# Fitting a nanobody to an Mrr-like domain

A binder at this site has to cover aromatic and aliphatic side chains while accommodating the charged and amide groups among them, on a surface built from helices and loops. The target is a restriction system Mrr-like N-terminal domain-containing protein from an Actinomycetes bacterium, and the binder is a 125-residue nanobody.

Target sequence: MATSSSDSNLPSFNVLQEALLLMFKTFPGQSFTNLEIEKFVVQELGISDDAQKIPREKSRTELQYRLAWARTKAKGAGLIVRDGTKSWKSSP

Starting nanobody: QVQLVETGGGLVQAGGSLRLSCAASGRTSGINLMAWFRQAPGTEREFVALITSNGLPLYADSVKGRFVISRDNDKNMAYLQMNSLKSEDTAIYYCGAGVGRGFLGYLKAGNYDYWGQGTQVTVSS

Predicted starting complex, target first:
Amino acid sequence: MATSSSDSNLPSFNVLQEALLLMFKTFPGQSFTNLEIEKFVVQELGISDDAQKIPREKSRTELQYRLAWARTKAKGAGLIVRDGTKSWKSSP
Amino acid sequence: QVQLVETGGGLVQAGGSLRLSCAASGRTSGINLMAWFRQAPGTEREFVALITSNGLPLYADSVKGRFVISRDNDKNMAYLQMNSLKSEDTAIYYCGAGVGRGFLGYLKAGNYDYWGQGTQVTVSS
């Protein structure tokens, strides 16, 4: 069931990235896991249960895939750094 | 309509600990998050910590590493474990409940419709 209508149920990449960056801007110096970042973005943007279930290959959801890219881009821009294997914090 | 009742406040020496509880009753099924705010004399009510129904805790920087928020959704309870207390933690602590979506609005006290009466925490040197 990967159709164009399932893409319309998720916020755009830019909106997802803005919400992710907002977490780290609002709570500077605090460390968050991949799961905690997902929970924040879901709550901040009101992402529906159905949108959260949209699948991606390799057993990830589409949301998880897009958030992984958002974290990678934010790291590349010097805005966040890893704080352990699956955790992140704002750059010093 | 939701009623919130805080307990656990009191007088404690600096470096000590207290545990606050907030019991929610009424139409609690719509609560998305529970929070603690505090107010010292001459100040506005300030954010301390919140926890969402899906279990994400978030903290003000001033309490990070010292305070732990938790909740029991089945009992409609939120808890604030306050460790390593300082004199600047002296305040009335208020429990708030949010029924809407988002986080940013709930960092501001004015966006909560449901508050408890508050419980005094006093930290002496």
């Amino acid at each position: 069931m990967a159709t164009s209508s399932s893409d319309s149920n998720l916020p755009s990449f830019n909106v997802l990235q803005e919400a992710l960056l907002l977490m780290f801007k609002t709570f500077p110096g605090q460390s968050f896991t991949n799961l905690e970042i997902e929970k924040f973005v879901v709550q901040e943007l009101g992402i529906s249960d159905d949108a959260q279930k949209i699948p991606r290959e390799k057993s990830r959801t589409e949301l998880q895939y897009r958030l992984a890219w958002a974290r990678t881009k934010a790291k590349g821009a010097g805005l966040i750094v890893r704080d352990g294997t699956k955790s992140w914090k704002s750059s010093p | 309509q939701v009623q919130l009742v805080e307990t656990g406040g009191g007088l404690v020496q600096a470096g000590g600990s207290l545990r606050l509880s907030c019991a929610a009753s009424g139409r609690t099924s719509g609560i998305n998050l529970m929070a603690w705010f505090r107010q010292a004399p001459g100040t506005e009510r300030e954010f301390v910590a919140l926890i969402t129904s899906n279990g994400l805790p978030l903290y003000a920087d001033s309490v990070k590493g010292r305070f732990v928020i938790s909740r029991d959704n089945d009992k409609n309870m939120a808890y604030l474990q306050m460790n390593s207390l300082k004199s600047e933690d002296t305040a009335i602590y208020y429990c708030g409940a949010g029924v809407g979506r988002g986080f940013l609005g709930y960092l501001k006290a004015g966006n909560y419709d449901y508050w408890g009466q508050g419980t005094q925490v006093t930290v002496s040197s």

All structures here are models, and every verdict on binding is predicted from them rather than measured. Numbering runs sequentially along each chain, not by an antibody scheme. Residues belong to the binder unless marked as the target's.

## Variant 1

Combining N32->R with R101->Y is predicted to be helpful. In CDR1, position 32 only grazes target Q43 before and after. In CDR3, R101's hydrogen bond to the target L45 backbone gives way to tyrosine packing against target G46.

Target Q43 also gains packing from L33 and a hydrogen bond from the G100 backbone, while Y59 loses its bond to target Q30. Neither substitution can be credited alone, and both enter the running best.

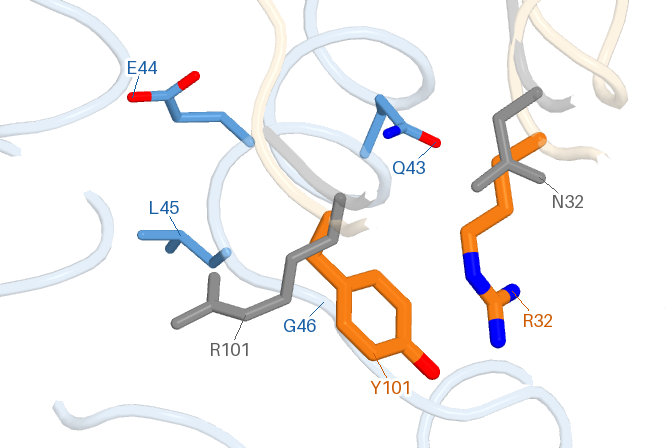
R101->Y and N32->R beside target Q43, E44, L45 and G46, with old side chains gray, new ones orange and target residues blue. The close-ups each come from a single predicted structure, whose polar contacts are dashed; the text follows the consensus of the predictions, so the two can differ.

## Variant 2

With N54->E and Y101->I, predicted binding is much weaker. In the running best, N54 of CDR2 packs and hydrogen-bonds with target K39, and Y101 rests on target G46. Glutamate might seem a natural partner for lysine, but the variant has no reliable pose in which to check that pairing.

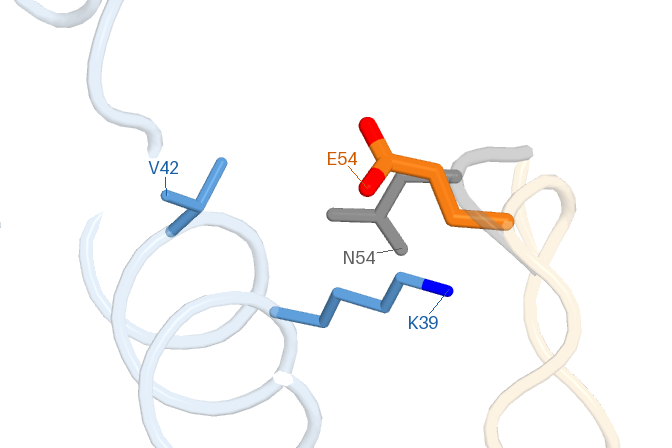
N54->E beside target K39 and V42.

## Variant 3

The pair L33->Q and F103->Y is predicted to be very harmful. L33 lies against target Q43, and F103 in CDR3 sits among target F27, F40, Q43 and E44. Added polarity may suit these packed positions poorly, though the new complex is too uncertain to tell.

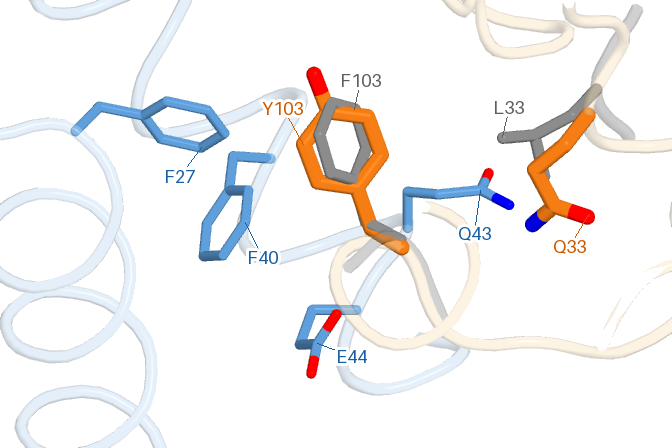
F103->Y and L33->Q with target F27, F40, Q43 and E44.

## Variant 4

Making V99->Q and Y101->R leaves predicted binding about the same. Position 99 makes no lasting contact either way, and arginine lies on target G46 as tyrosine does. New contacts with target Q30 and F27 may offset those lost at target Q43. The running best stays.

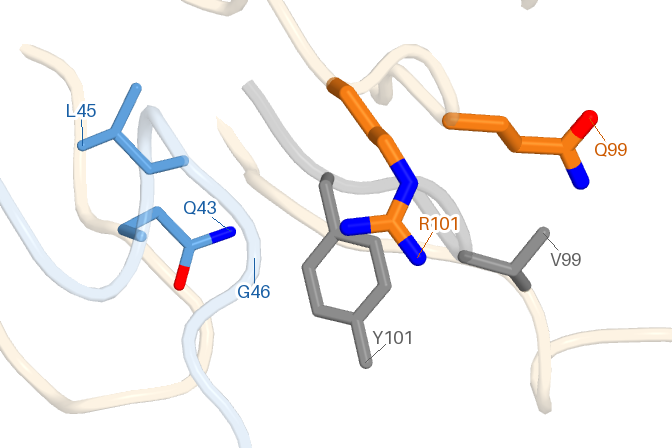
Y101->R and V99->Q with target Q43, L45 and G46.

## Variant 5

A variant carrying G102->N and L104->W is predicted to bind far worse. G102 bonds backbone to backbone with target Q43, while L104 nestles among target L22, T26, F27 and F40. No dependable pose emerges, perhaps because larger side chains crowd this close-fitting stretch of CDR3.

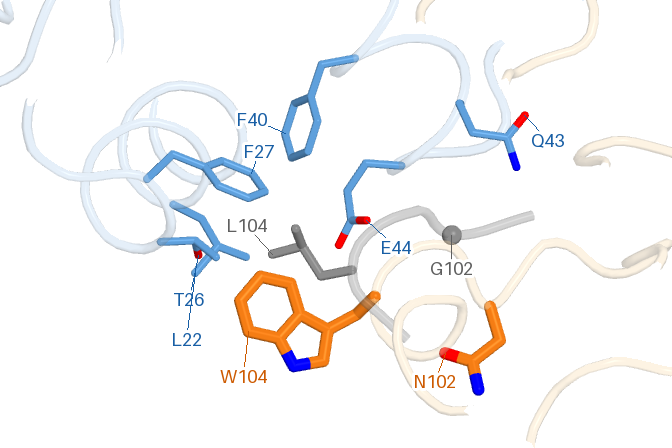
L104->W and G102->N laid onto the earlier pose, with target L22, T26, F27, F40 and Q43.

## Variant 6

Together, L58->V and Y101->R are predicted to be harmless. Valine preserves the CDR2 contact with target F27, suggesting that a smaller aliphatic group suffices here. Arginine lies against target L45 and G46 and bonds to the former's backbone. With no clear gain, neither is kept.

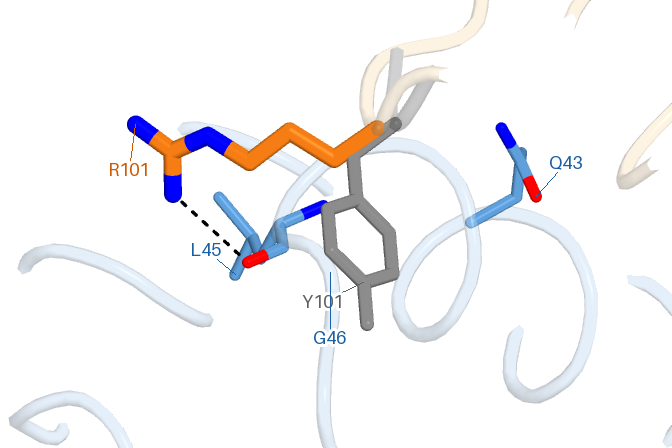
Y101->R near target Q43, L45 and G46.

## Variant 7

Introducing R32->K and L58->R makes predicted binding much weaker. R32 only brushes target Q43, whereas L58 meets target F27. A charge in that hydrophobic contact is a plausible cause, but the variant cannot be placed with confidence and neither substitution is tested alone.

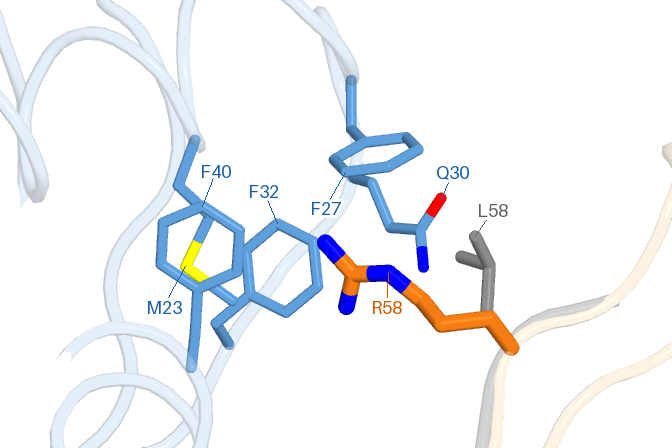
L58->R laid onto the earlier pose, with target M23, F27, Q30, F32 and F40.

## Variant 8

With F103->I and L104->R, the nanobody is predicted to bind far better. I103 retains packing with target F40 and Q43 and the backbone hydrogen bond to target E44. R104 keeps only target L22 among leucine's partners.

Both positions leave target F27, which L107 now covers. Y59 and framework D61 gain hydrogen bonds to target Q30, while L33 eases off target Q43. The benefit may therefore come from the interface settling differently as a whole. Both substitutions join the running best.

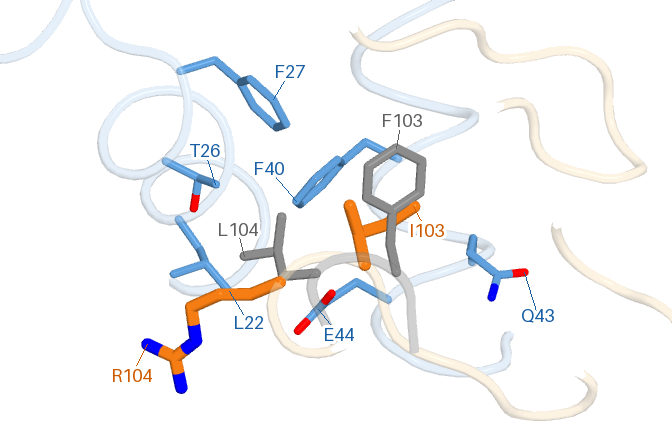
F103->I and L104->R with target L22, T26, F27, F40, Q43 and E44.

## Variant 9

The pair Y101->R and L107->N is predicted to be harmless. R101 only skims target L45 and G46, and N107 gives up the packing with target F27. S53 gains a hydrogen bond to target Q43 as N54 loses one to target K39. L107's contact seems dispensable in this setting, but the running best is unchanged.

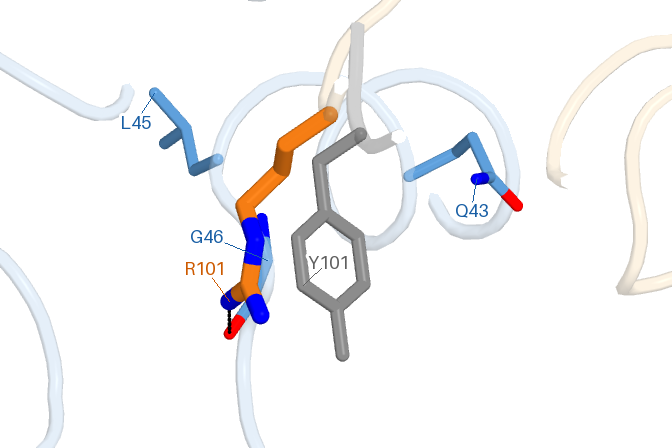
Y101->R alongside target Q43, L45 and G46.

## Variant 10

Combining G102->T with I103->Y is predicted to be very harmful. The original residues hold CDR3 against target F40, Q43 and E44, and their replacements yield no trustworthy pose. Threonine may disfavor a backbone shape open to glycine, or tyrosine may be too bulky.

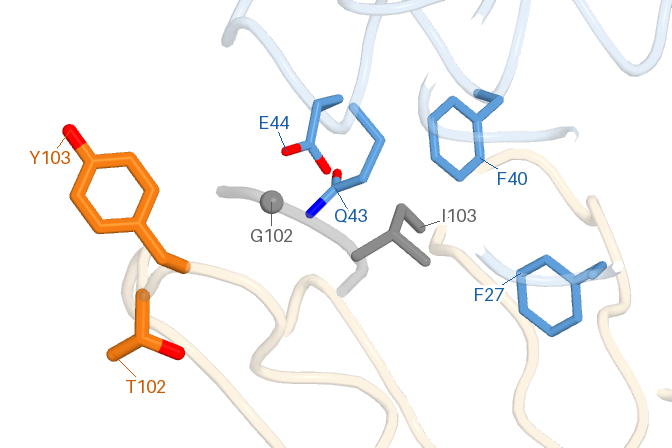
I103->Y and G102->T laid onto the earlier pose, with target F27, F40, Q43 and E44.

## Variant 11

After L58->F and Y101->L, predicted binding is much weaker. F58 keeps leucine's contacts with target F27, F32 and F40 and also reaches target M23. However, Y59 and D61 lose their hydrogen bonds to target Q30, and L101 makes only glancing contact around target G46. Extra packing in one place evidently need not improve the whole interface.

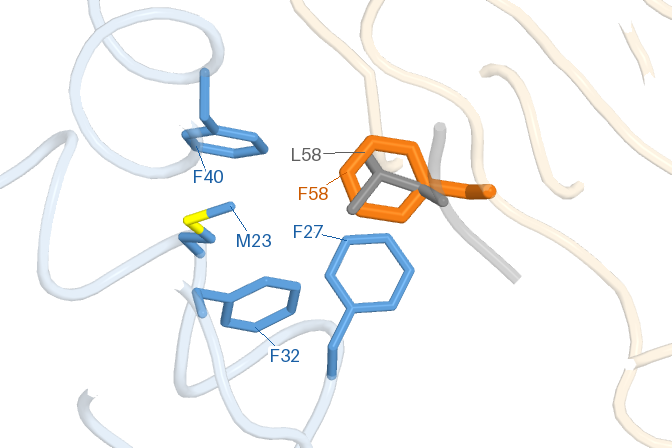
L58->F among target M23, F27, F32 and F40.

## Variant 12

A variant with N54->M and Y59->H is predicted to bind far worse. Methionine adds packing with target V42 but cannot reproduce asparagine's hydrogen bond to the target K39 backbone. H59 loses the backbone hydrogen bond to target Q30. These polar losses probably outweigh the added packing.

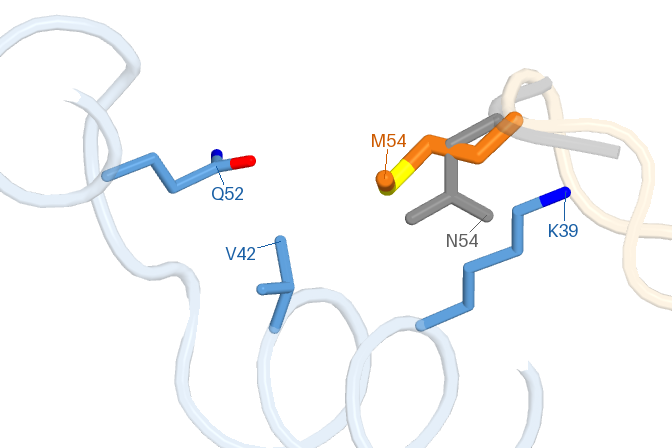
N54->M with target K39, V42 and Q52.

## Variant 13

Together, G55->V and G100->H are predicted to be very harmful. G55 in CDR2 scarcely meets target K39, and G100 bonds to target Q43 through its backbone. The variant's placement is uncertain, but either glycine may permit a loop shape that other residues resist.

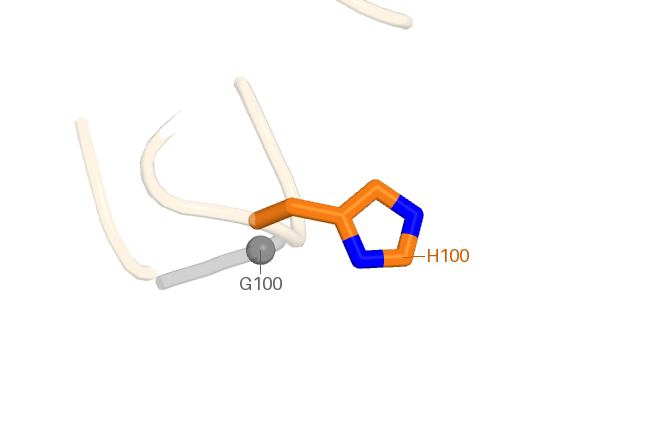
G100->H laid onto the earlier pose, with no target residue near enough to draw.

## Variant 14

With N54->D and G100->L, predicted binding is far weaker. Aspartate stays against target K39 but lacks the amide donor that bonds to its backbone. L100 loses the link to target Q43. R104 gains a backbone hydrogen bond to target E44, apparently too little to compensate.

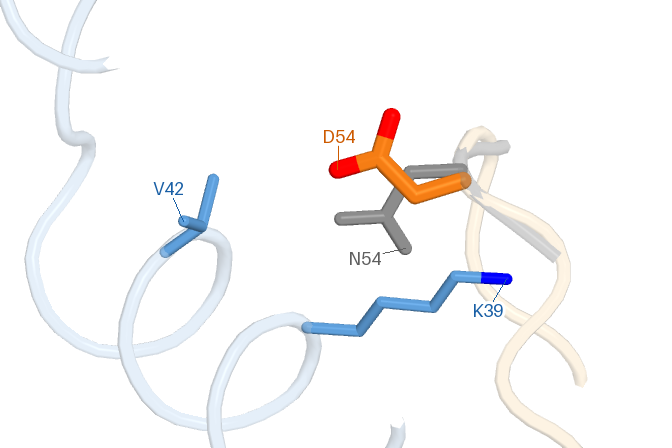
N54->D beside target K39 and V42.

## Variant 15

Making L33->M and L58->Y is predicted to be strongly harmful. Position 33 remains marginal to target Q43. Tyrosine keeps target F27 and F32 but not F40, and both Y59 and K64 lose contacts with target Q30. As in variant 11, a ring at 58 may displace the neighboring binder segment.

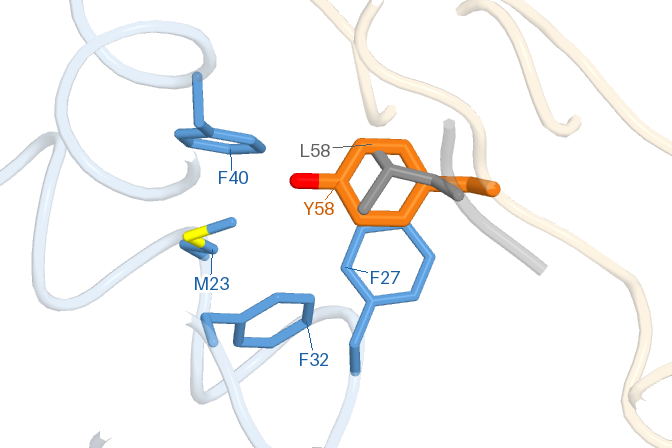
L58->Y among target M23, F27, F32 and F40.

## Variant 16

Given I103->F and G110->S, the nanobody is predicted to bind much worse. I103 packs with target F40 and Q43, G110 has no persistent contact, and the variant finds no convincing pose. Earlier designs accommodate F103 beside L104, so the trouble may be its pairing with R104, or an effect of serine on loop shape.

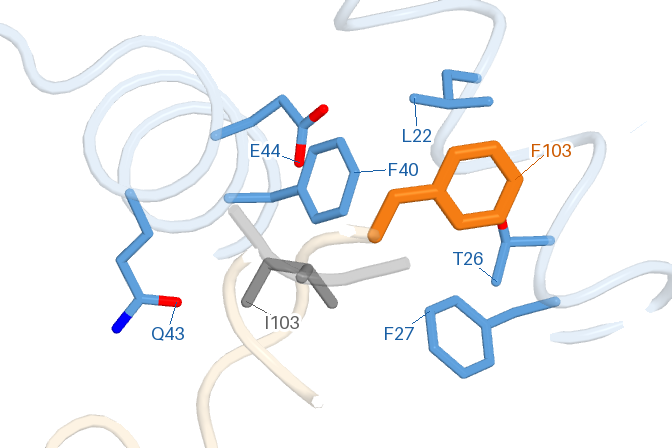
I103->F with target L22, T26, F27, F40, Q43 and E44.

## Variant 17

Introducing T52->I and G100->F leaves predicted binding far weaker. Both original residues meet target Q43, T52 by packing from CDR2 and G100 through its backbone. Added bulk may crowd that glutamine, although the modeled complex is too doubtful to show it.

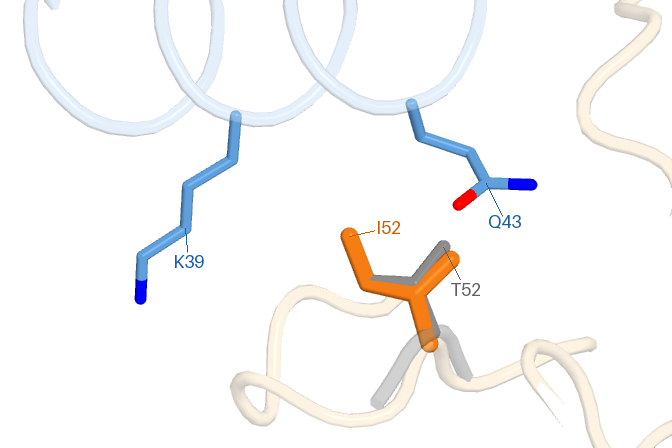
T52->I laid onto the earlier pose, with target K39 and Q43.

## Variant 18

The pair L33->I and Y101->N is predicted to be helpful. Isoleucine packs against target Q43, which leucine only grazes, and asparagine keeps tyrosine's contact with target G46. A closer fit around the glutamine may explain the gain, but the two effects are not separated. Both substitutions enter the running best.

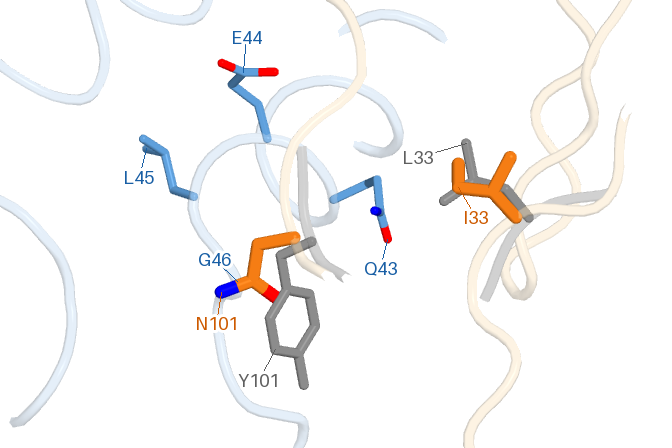
Y101->N and L33->I with target Q43, E44, L45 and G46.

## Variant 19

With L56->W and G102->N, predicted binding is much weaker. L56 in CDR2 fits against target E36, K39 and F40, and G102 hydrogen-bonds to target Q43. No reliable pose remains, as with every replacement of G102, though tryptophan's size could also contribute.

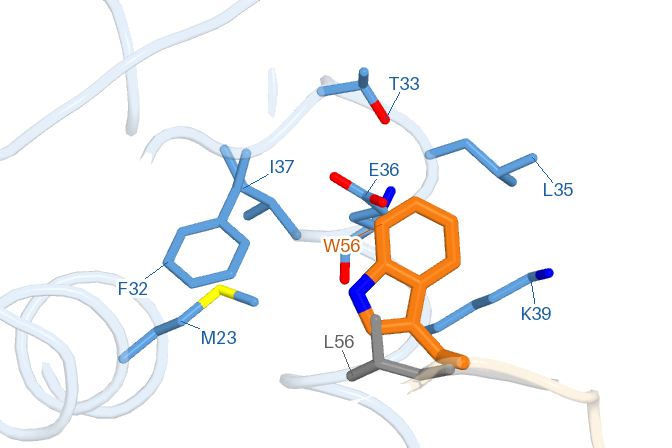
L56->W laid onto the earlier pose, with target residues including F32, E36 and K39.

## The final design

The overall best is variant 18, which is predicted to bind far better than the start and has a confidently modeled interface. Its net substitutions are N32->R, L33->I, R101->N, F103->I and L104->R.

Final nanobody: QVQLVETGGGLVQAGGSLRLSCAASGRTSGIRIMAWFRQAPGTEREFVALITSNGLPLYADSVKGRFVISRDNDKNMAYLQMNSLKSEDTAIYYCGAGVGNGIRGYLKAGNYDYWGQGTQVTVSS

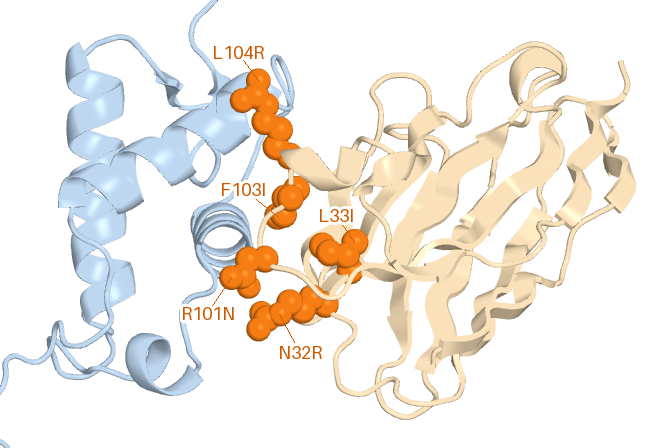
The whole final complex, with the target pale blue, the binder pale orange and side chains that differ from the start as orange spheres.

## What this target wants

The predictions favor a close fit around target Q43, with compact I33 and T52 supplying packing and the G100 and G102 backbones supplying hydrogen bonds. Against the target's aromatic patch of F27, F32 and F40, they favor aliphatic side chains: L56, L58 and I103, the last paired with R104 reaching target L22.

Favored polar contacts flank this packing. The N54 amide bonds to the target K39 backbone, while the Y59 backbone and framework D61 and K64 engage target Q30. Position 101, beside target G46, accepts asparagine, tyrosine or arginine, and positions 99 and 107 each tolerate an amide side chain in the setting tried.

The predictions argue against replacing G100, G102 or N54, putting a ring or arginine at 58, or putting tyrosine at 103. Leucine and isoleucine at 101 likewise appear only in variants predicted to bind far worse. Because every substitution comes with a partner, patterns that recur across variants deserve the most weight.